The target is a putative ATP-dependent zinc protease domain-containing protein from Alteromonadales. The site considered here is formed mainly by β-strands, with a short helical stretch beside them, and offers both nonpolar and positively charged side chains.

The target sequence is: MLKKIGLCMLLLSTSVLAQDKAIIGPTAQMSVAETKLTFVARIDTGAVNTSLNAFDLQVEGGSAKKMKDNVGKIIHFTTENASGERERLSAPIVRTSTVSNSQGRETRYMVWLHVGFDGKERKVLVNLRDRSHMDYKLLIGRSWLKGKYIVDVSDKKVIGPVSPIHIVETGILVKHNWTPDFVTFHSCSVLNHLA

The starting design, a 79-residue minibinder, is: QEEEEEEEEEEEEEERERMRRLIKLMEELMEVYKDDVDEEAMQELYDMIDVVKSLGDFKIIKELYDEFINLLDGEEEEE

Predicted structure:
Amino acid sequence: MLKKIGLCMLLLSTSVLAQDKAIIGPTAQMSVAETKLTFVARIDTGAVNTSLNAFDLQVEGGSAKKMKDNVGKIIHFTTENASGERERLSAPIVRTSTVSNSQGRETRYMVWLHVGFDGKERKVLVNLRDRSHMDYKLLIGRSWLKGKYIVDVSDKKVIGPVSPIHIVETGILVKHNWTPDFVTFHSCSVLNHLA
Amino acid sequence: QEEEEEEEEEEEEEERERMRRLIKLMEELMEVYKDDVDEEAMQELYDMIDVVKSLGDFKIIKELYDEFINLLDGEEEEE
């Protein structure tokens, strides 16, 4: 009797959890509204703020002496996602921040951006850093996650605008033409899915 | 002569636009960080913004903005 009641209560608690906070994996396909692009992002609970790939930074009427002197000025920058899609943006510099990580310390400009997941977006401060040499062009920090998301590190999805699973479903006919030869394509698709 | 006057007018308009931008940015920052700053300090900042808006002096606005950033300032970590 008590064990059956305990099972029912367990099922009910899973429904409540789903209503309060959404689940996000260790990586996710995210939007940055101002760019009209999507990014495969690393979800980084060790980072305070979100960081976006940006290069060719140009500050209108900018001073080279102190980066803080440029707060309130317009910065122009180019961003690029892992698929090589680029956009040139402009935004007001909201503040600077000094970021410490395993590569050292550096000061970055920060701008407001709308970063979204699963059709829901949040306005957050995003620091600008050249991430061209990194696998993830967007890093999601705690400020974006706070209060709305739980990170499930066991969630292993192949993420990106050009994921192997996505290509198989949209451009490869593995599931439409079922033959022994297409089993090889299907097996590659399954292997990509398991990877 | 006319080109010099045009440049001065463009610079003045750029400064006014930057000033309006700083006020908007400050209001946005205060909303985002309202729970991270002492309530009395936050109220004082709201009162000062109203005064600064009426004055329209860029240097005063920038100094207020910088003081607010210093209240929030700290090194960020990134993994």

All structures and effects on binding described here come from computational prediction, not from experiment.

In the starting model, the binder's first helix lies across target Val71, Gly72, Pro92, Val94 and Trp112. Its third helix reaches target Val71, Val94 and Arg95, and its acidic tail pairs with the target backbone around Ser100. Each step changes the binder and is compared with the current lead, the best design up to that point.

The first step puts tyrosine in place of Ile69, a third-helix residue that rests against target Arg95. Predicted binding is reduced, and isoleucine stays. The tyrosine hydrogen-bonds to Arg95 and to the backbone of target Thr96 and Ser97, but these bonds may not repay the cost of accommodating a large ring.

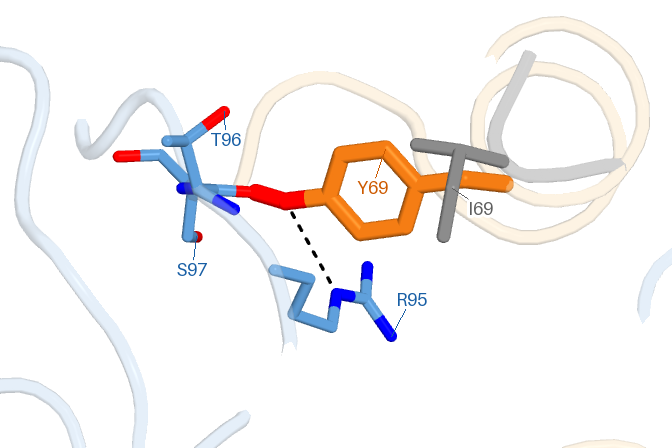
Tyrosine (orange) in place of Ile69 (gray), with target Arg95, Thr96 and Ser97 in blue. In every panel, a dashed line is a polar contact in that particular model; only those that persist from model to model count as bonds in the text.

Next comes arginine in place of Glu44, which lies in the second helix and has no lasting contact with the target. The modelled interface improves, and this design becomes the current lead. Arginine makes no such contact either, so any explanation is indirect; it may ease charge repulsion within a very acidic binder.

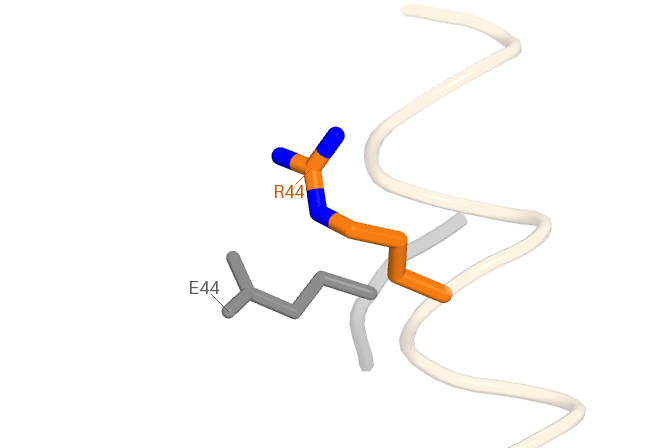
Arginine in place of Glu44, with no target residue close enough to show.

Tryptophan in place of Tyr33 enlarges a first-helix ring that lies against target Leu125. The change is predicted to destabilize the complex greatly and is discarded. The tryptophan finds no steady partner and the binder shifts, suggesting that the larger ring cannot use the space that tyrosine fills.

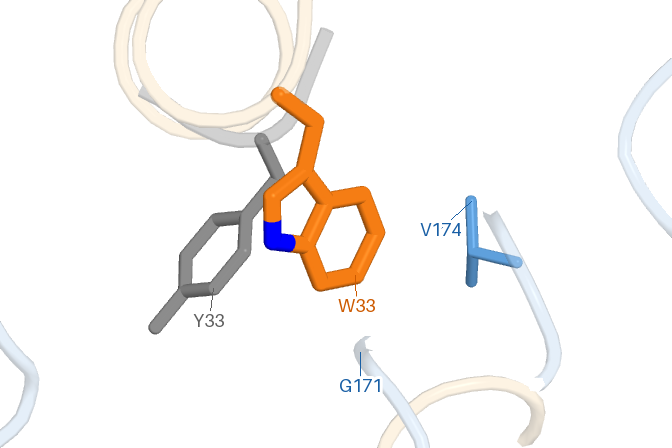
Tryptophan in place of Tyr33, with target Gly171 and Val174.

One helical turn away, isoleucine in place of Leu29 alters a side chain that touches target Val94 and Trp112. The modelled interface deteriorates, so leucine is retained. Isoleucine keeps both partners, and binder Lys62 gains contacts with target Lys68 and Val71. The loss may instead reflect branching at the β-carbon, which changes packing and suits a helix less well.

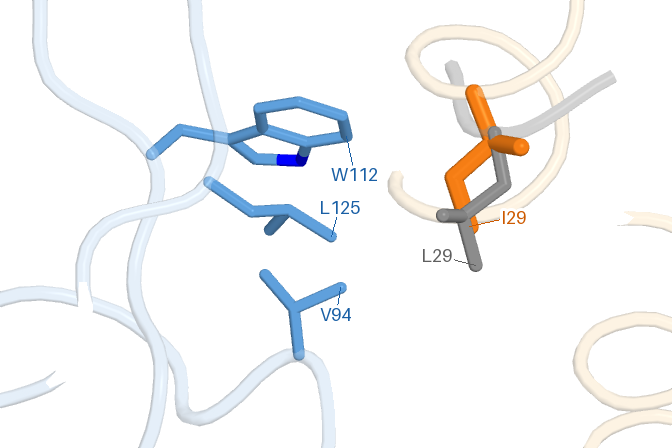
Isoleucine in place of Leu29, with target Val94, Trp112 and Leu125.

In the third helix, tryptophan in place of Tyr65 replaces a residue that both leans on target Val71 and hydrogen-bonds to the backbone of target Val94. Predicted binding is sharply reduced, and the change is dropped. The binder can no longer be placed reliably, leaving its new contacts unknown. Tyrosine probably supplies a pairing of ring and hydroxyl that tryptophan cannot reproduce.

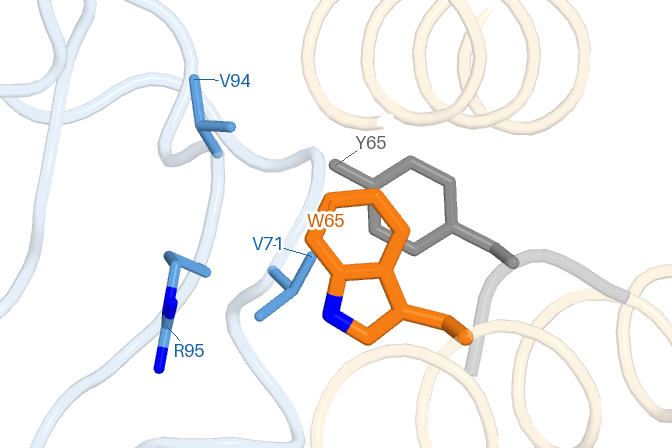
Tryptophan in place of Tyr65, with target Val71, Val94 and Arg95.

Serine in place of Glu78 shortens a tail residue that, in the current lead, only grazes target Gly46, Val48 and Ser100. Predicted binding is essentially unchanged, and the lead stands. Serine brushes the same region just as lightly, which suggests that the glutamate contributes little here.

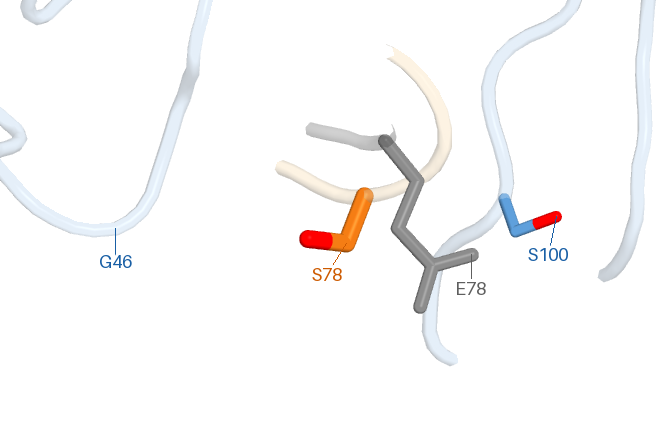
Serine in place of Glu78, with target Gly46 and Ser100.

Back in the first helix, isoleucine in place of Val32 adds one carbon to a side chain lying against target Trp112. The modelled interface deteriorates markedly, and valine is kept. Isoleucine still reaches Trp112, but the binder moves and its Glu76 picks up contacts in the tail. There may be too little room beside the target's ring for the added bulk.

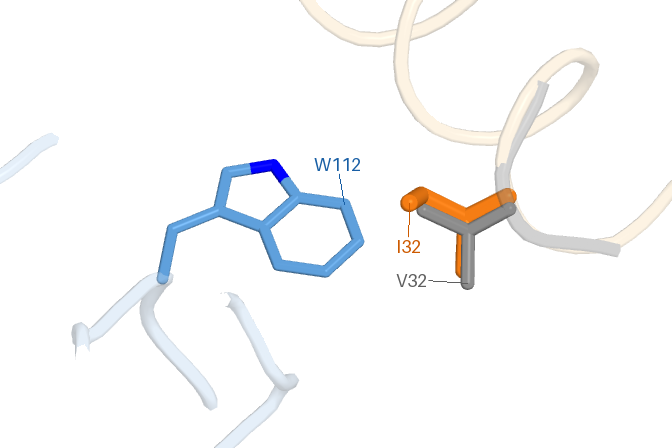
Isoleucine in place of Val32, with target Trp112.

Leucine in place of Ile69 revisits the third-helix contact with target Arg95. This change is predicted to stabilize the complex and is carried forward. Leucine meets the same arginine, so the gain plausibly comes from a closer fit to its aliphatic stem or from leucine's greater preference for helices.

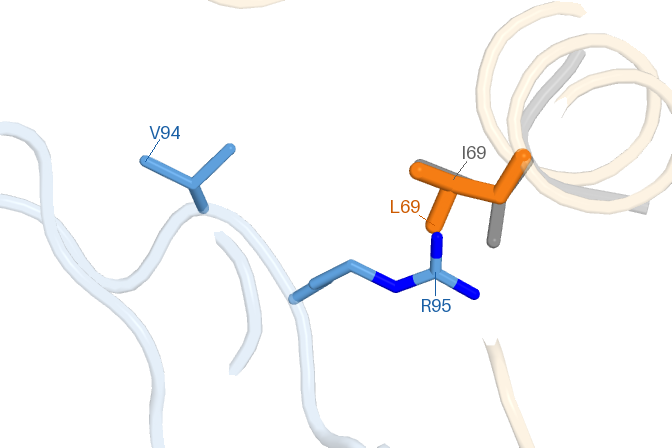
Leucine in place of Ile69, with target Val94 and Arg95.

The following step sets valine in place of Leu22, which sits in the first helix against target Val71 and Gly72. Predicted binding is greatly reduced, and leucine remains. Valine scarcely reaches either partner, and binder Tyr33 loses target Leu125, while some tail contacts also disappear. Since glycine offers no side chain, the binder probably needs leucine's length to cover this patch.

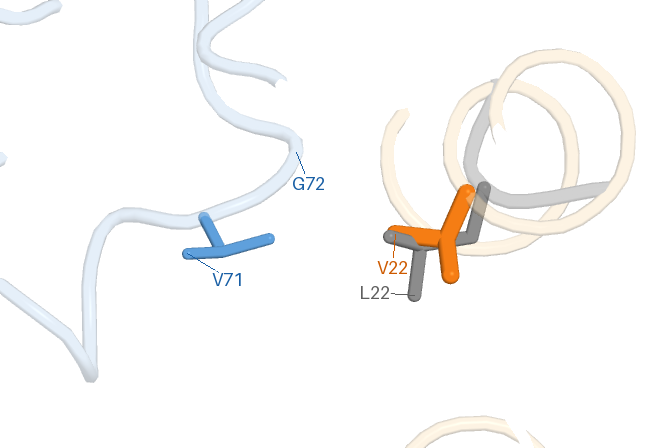
Valine in place of Leu22, with target Val71 and Gly72.

Two changes then come together: lysine in place of Glu28 and glycine in place of Glu79. In the first helix, Glu28 lies against target Trp112, hydrogen-bonds to it and forms a salt bridge with target Lys123. The terminal Glu79 touches target Val99 and Leu139, hydrogen-bonds to target Ser100 and Asn101, and pairs with target Arg108 and Arg131. The combination is predicted to destabilize the complex severely and is rejected. No dependable binding arrangement emerges. Lysine may repel Lys123 and glycine cannot form salt bridges, but the two effects cannot be separated.

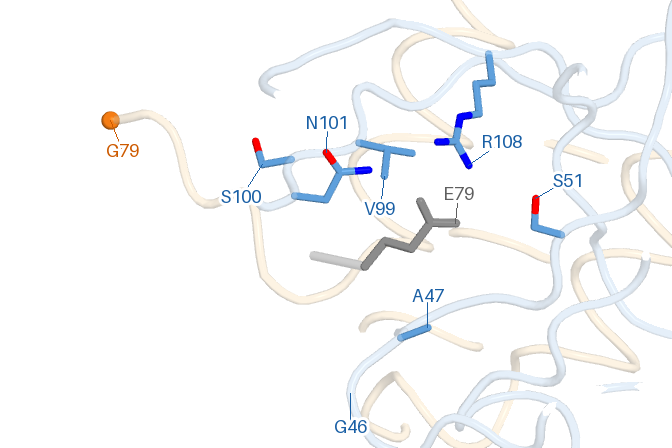
Glycine in place of Glu79, overlaid on the current lead's pose, with target residues including Val99, Ser100, Asn101 and Arg108.

The same two positions, with the same partners, next receive aspartate in place of Glu28 and aspartate in place of Glu79. Predicted binding is reduced, and both glutamates stay. Asp28 retains the packing and salt bridge but lacks the hydrogen bond to target Trp112. Asp79 pairs with target Arg42 but approaches the like charge of target Asp44, as the tail rearranges. Reach may therefore matter as well as charge, at one or both positions.

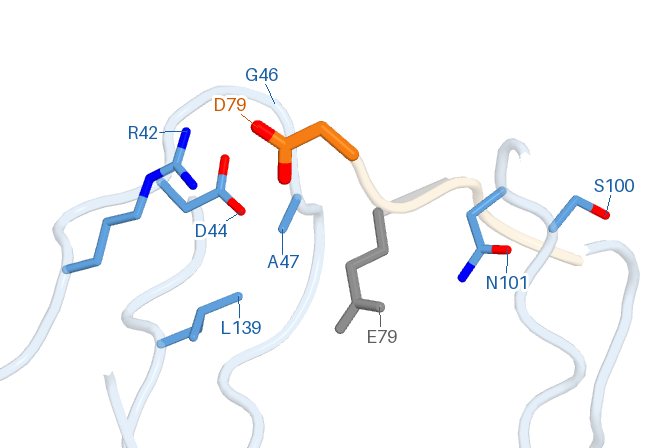
Aspartate in place of Glu79, with target residues including Arg42, Asp44 and Gly46.

Aspartate in place of Leu69 brings a negative charge to the residue resting on target Arg95. The modelled interface deteriorates, leaving the current lead as it is. Aspartate forms salt bridges with target Lys68 and Arg95, yet the binder shifts and its Leu22 loses target Gly72. Together with the tyrosine result, this suggests that aliphatic packing serves this position better than added polar bonds.

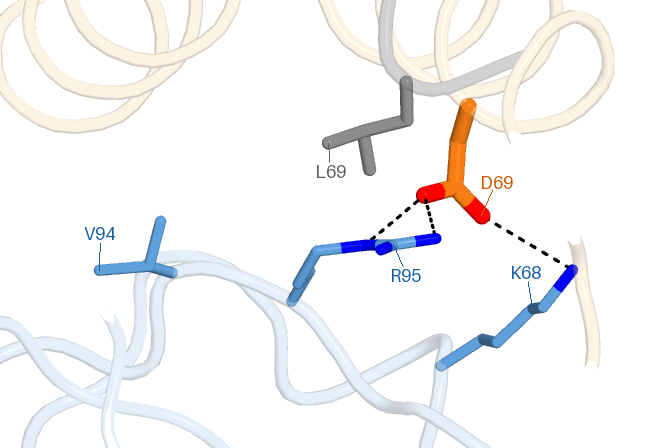
Aspartate in place of Leu69, with target Lys68, Val94 and Arg95.

Another step combines alanine in place of Glu17, a first-helix residue without a steady target partner, and serine in place of Glu78, whose backbone now hydrogen-bonds to that of target Val48. Predicted binding is improved, and both changes enter the current lead. Neither new residue holds a target contact, although binder Arg18 now lies against target Gly72 and binder Glu79 leaves target Leu139. Alanine may steady the helix, and the serine alone makes little difference in an earlier lead, but neither change is isolated in this one.

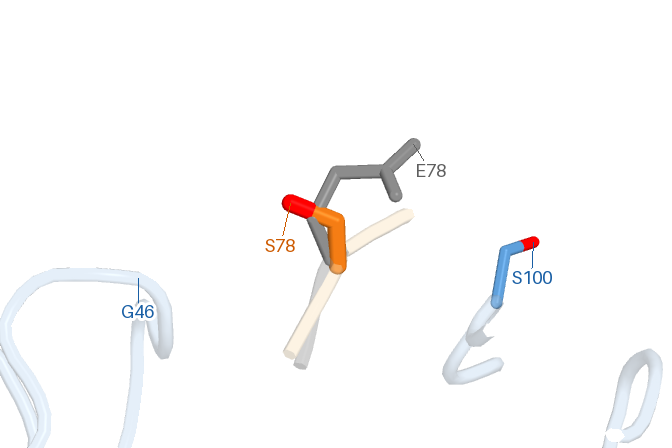
Serine in place of Glu78, shown beside target Gly46 and Ser100.

Aspartate in place of Asn70 charges a third-helix position that does not engage the target. The modelled interface is about as good as before, and the change is not adopted. Aspartate likewise finds no partner, which may explain the indifference.

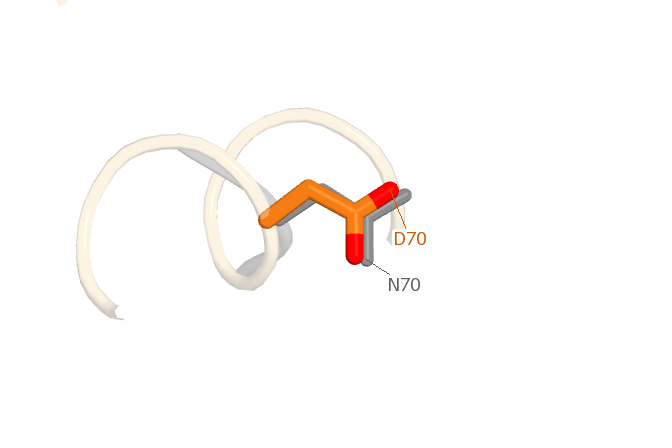
Aspartate in place of Asn70, with no target residue near enough to draw.

In the loop leading into the tail, leucine in place of Glu75 replaces a residue that by now has no persistent target contact. Predicted binding is strongly reduced, so glutamate is retained. Leucine gains no partner, the binder shifts, and its Tyr33 parts from target Leu125. Local contacts do not explain so large an effect.

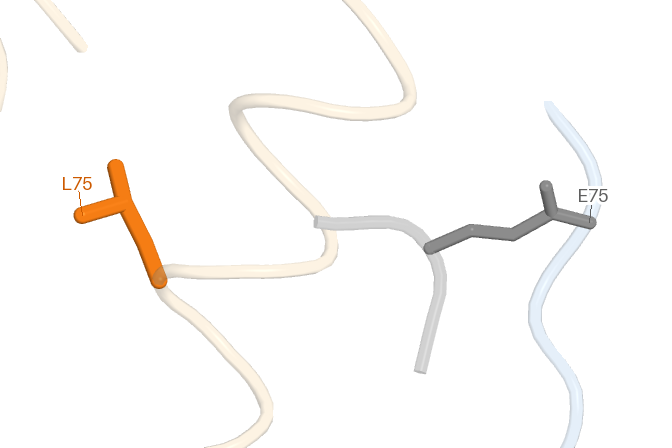
Leucine in place of Glu75, with no target residue in range.

Tryptophan in place of Glu28 is then paired with tryptophan in place of Lys62. Glu28 engages target Trp112 and Lys123, while Lys62, in the third helix, hydrogen-bonds to the backbone of target Lys68. The modelled interface deteriorates severely, and neither change is kept. The binder docks differently, with its Trp28 against target Pro92 and Trp178 and its Trp62 against target Lys68 and Val71. Lost polar bonds or added bulk at either position could be responsible.

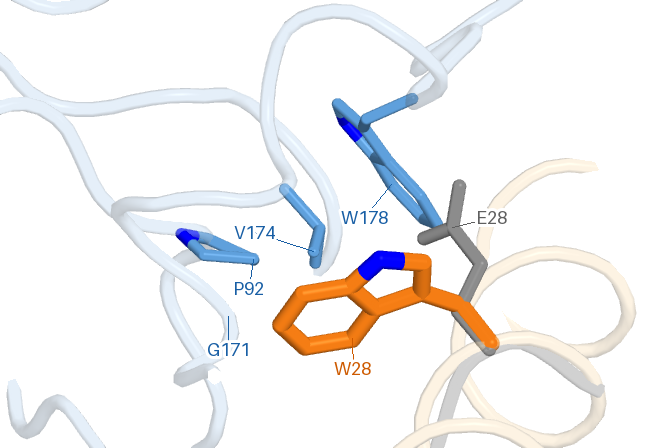
Tryptophan in place of Glu28, with target Pro92, Gly171, Val174 and Trp178.

Glutamate in place of Ile60 and aspartate in place of Asn70 alter two third-helix residues that lack stable target contacts. Predicted binding is effectively unchanged, and the current lead is kept. Neither acid engages the target, which probably accounts for the tolerance.

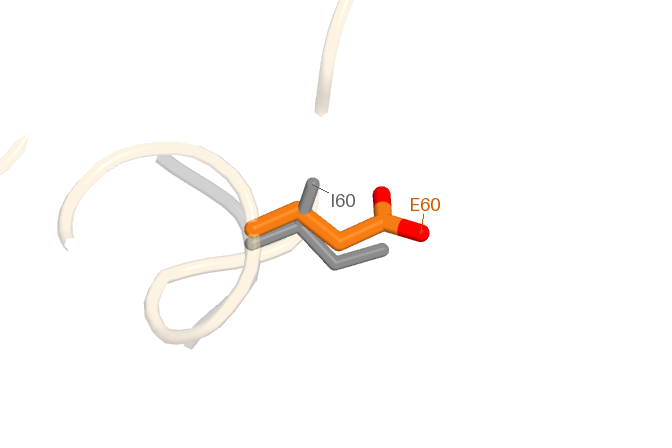
Glutamate in place of Ile60, with no target residue close enough to show.

Serine in place of Glu2 changes the beginning of the first helix, where the glutamate has no regular target partner. The change is predicted neither to stabilize nor to destabilize the complex appreciably, and is left out. Serine is equally unengaged, suggesting that this position matters little to the interface.

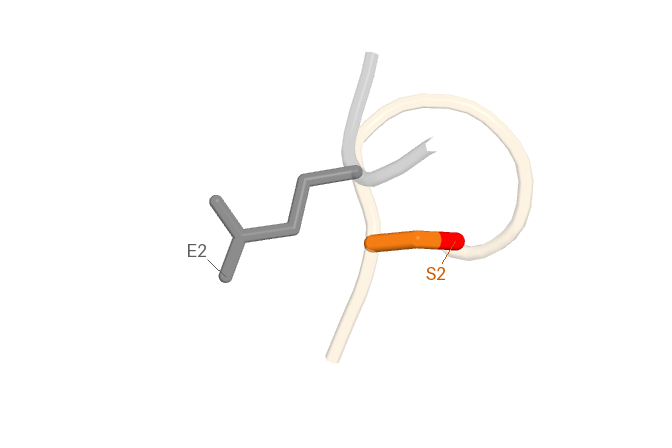
Serine in place of Glu2, with no target residue near enough to draw.

The best design overall carries alanine in place of Glu17, arginine in place of Glu44, leucine in place of Ile69 and serine in place of Glu78. Its predicted binding is greatly improved over the start, and its interface is modelled with confidence.

Its sequence is: QEEEEEEEEEEEEEERARMRRLIKLMEELMEVYKDDVDEEAMQRLYDMIDVVKSLGDFKIIKELYDEFLNLLDGEEESE

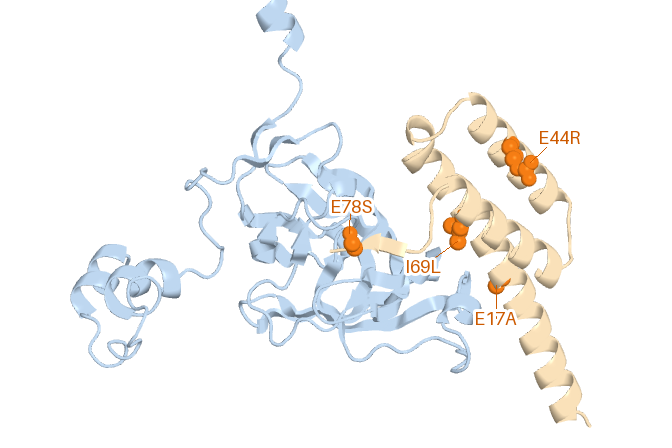
The final complex, with the target in pale blue, the binder in pale orange and the side chains that differ from the start as orange spheres.

The predictions favor a binder whose first and third helices carry the interface. On the first, they favor closely fitted side chains: Leu22 on target Val71 and Gly72, Leu29 on target Val94 and Trp112, the small Val32 on Trp112, and Tyr33 on target Leu125. Binder Glu28 appears well suited to bridging target Trp112 and Lys123, although it is never changed alone. Binder Arg18 and Arg21 hydrogen-bond to the target backbone, binder Leu25 covers target Pro92 and Val94, and binder Asp36 pairs with target Lys146, but none of these is varied. On the third helix, where Lys62 bonds to the target backbone, the predictions favor tyrosine at position 65 and leucine at position 69.

They disfavor enlarging the interface tyrosines or Val32, introducing β-branched residues at binder positions 22 and 29, and trading aliphatic packing on target Arg95 for polar bonds. The tail's contacts vary between models and are absent from the final interface, making them a poor basis for design, though leucine in place of Glu75 is still best avoided. Positions outside the interface deserve attention too, since three of the four retained changes make no steady contact with the target.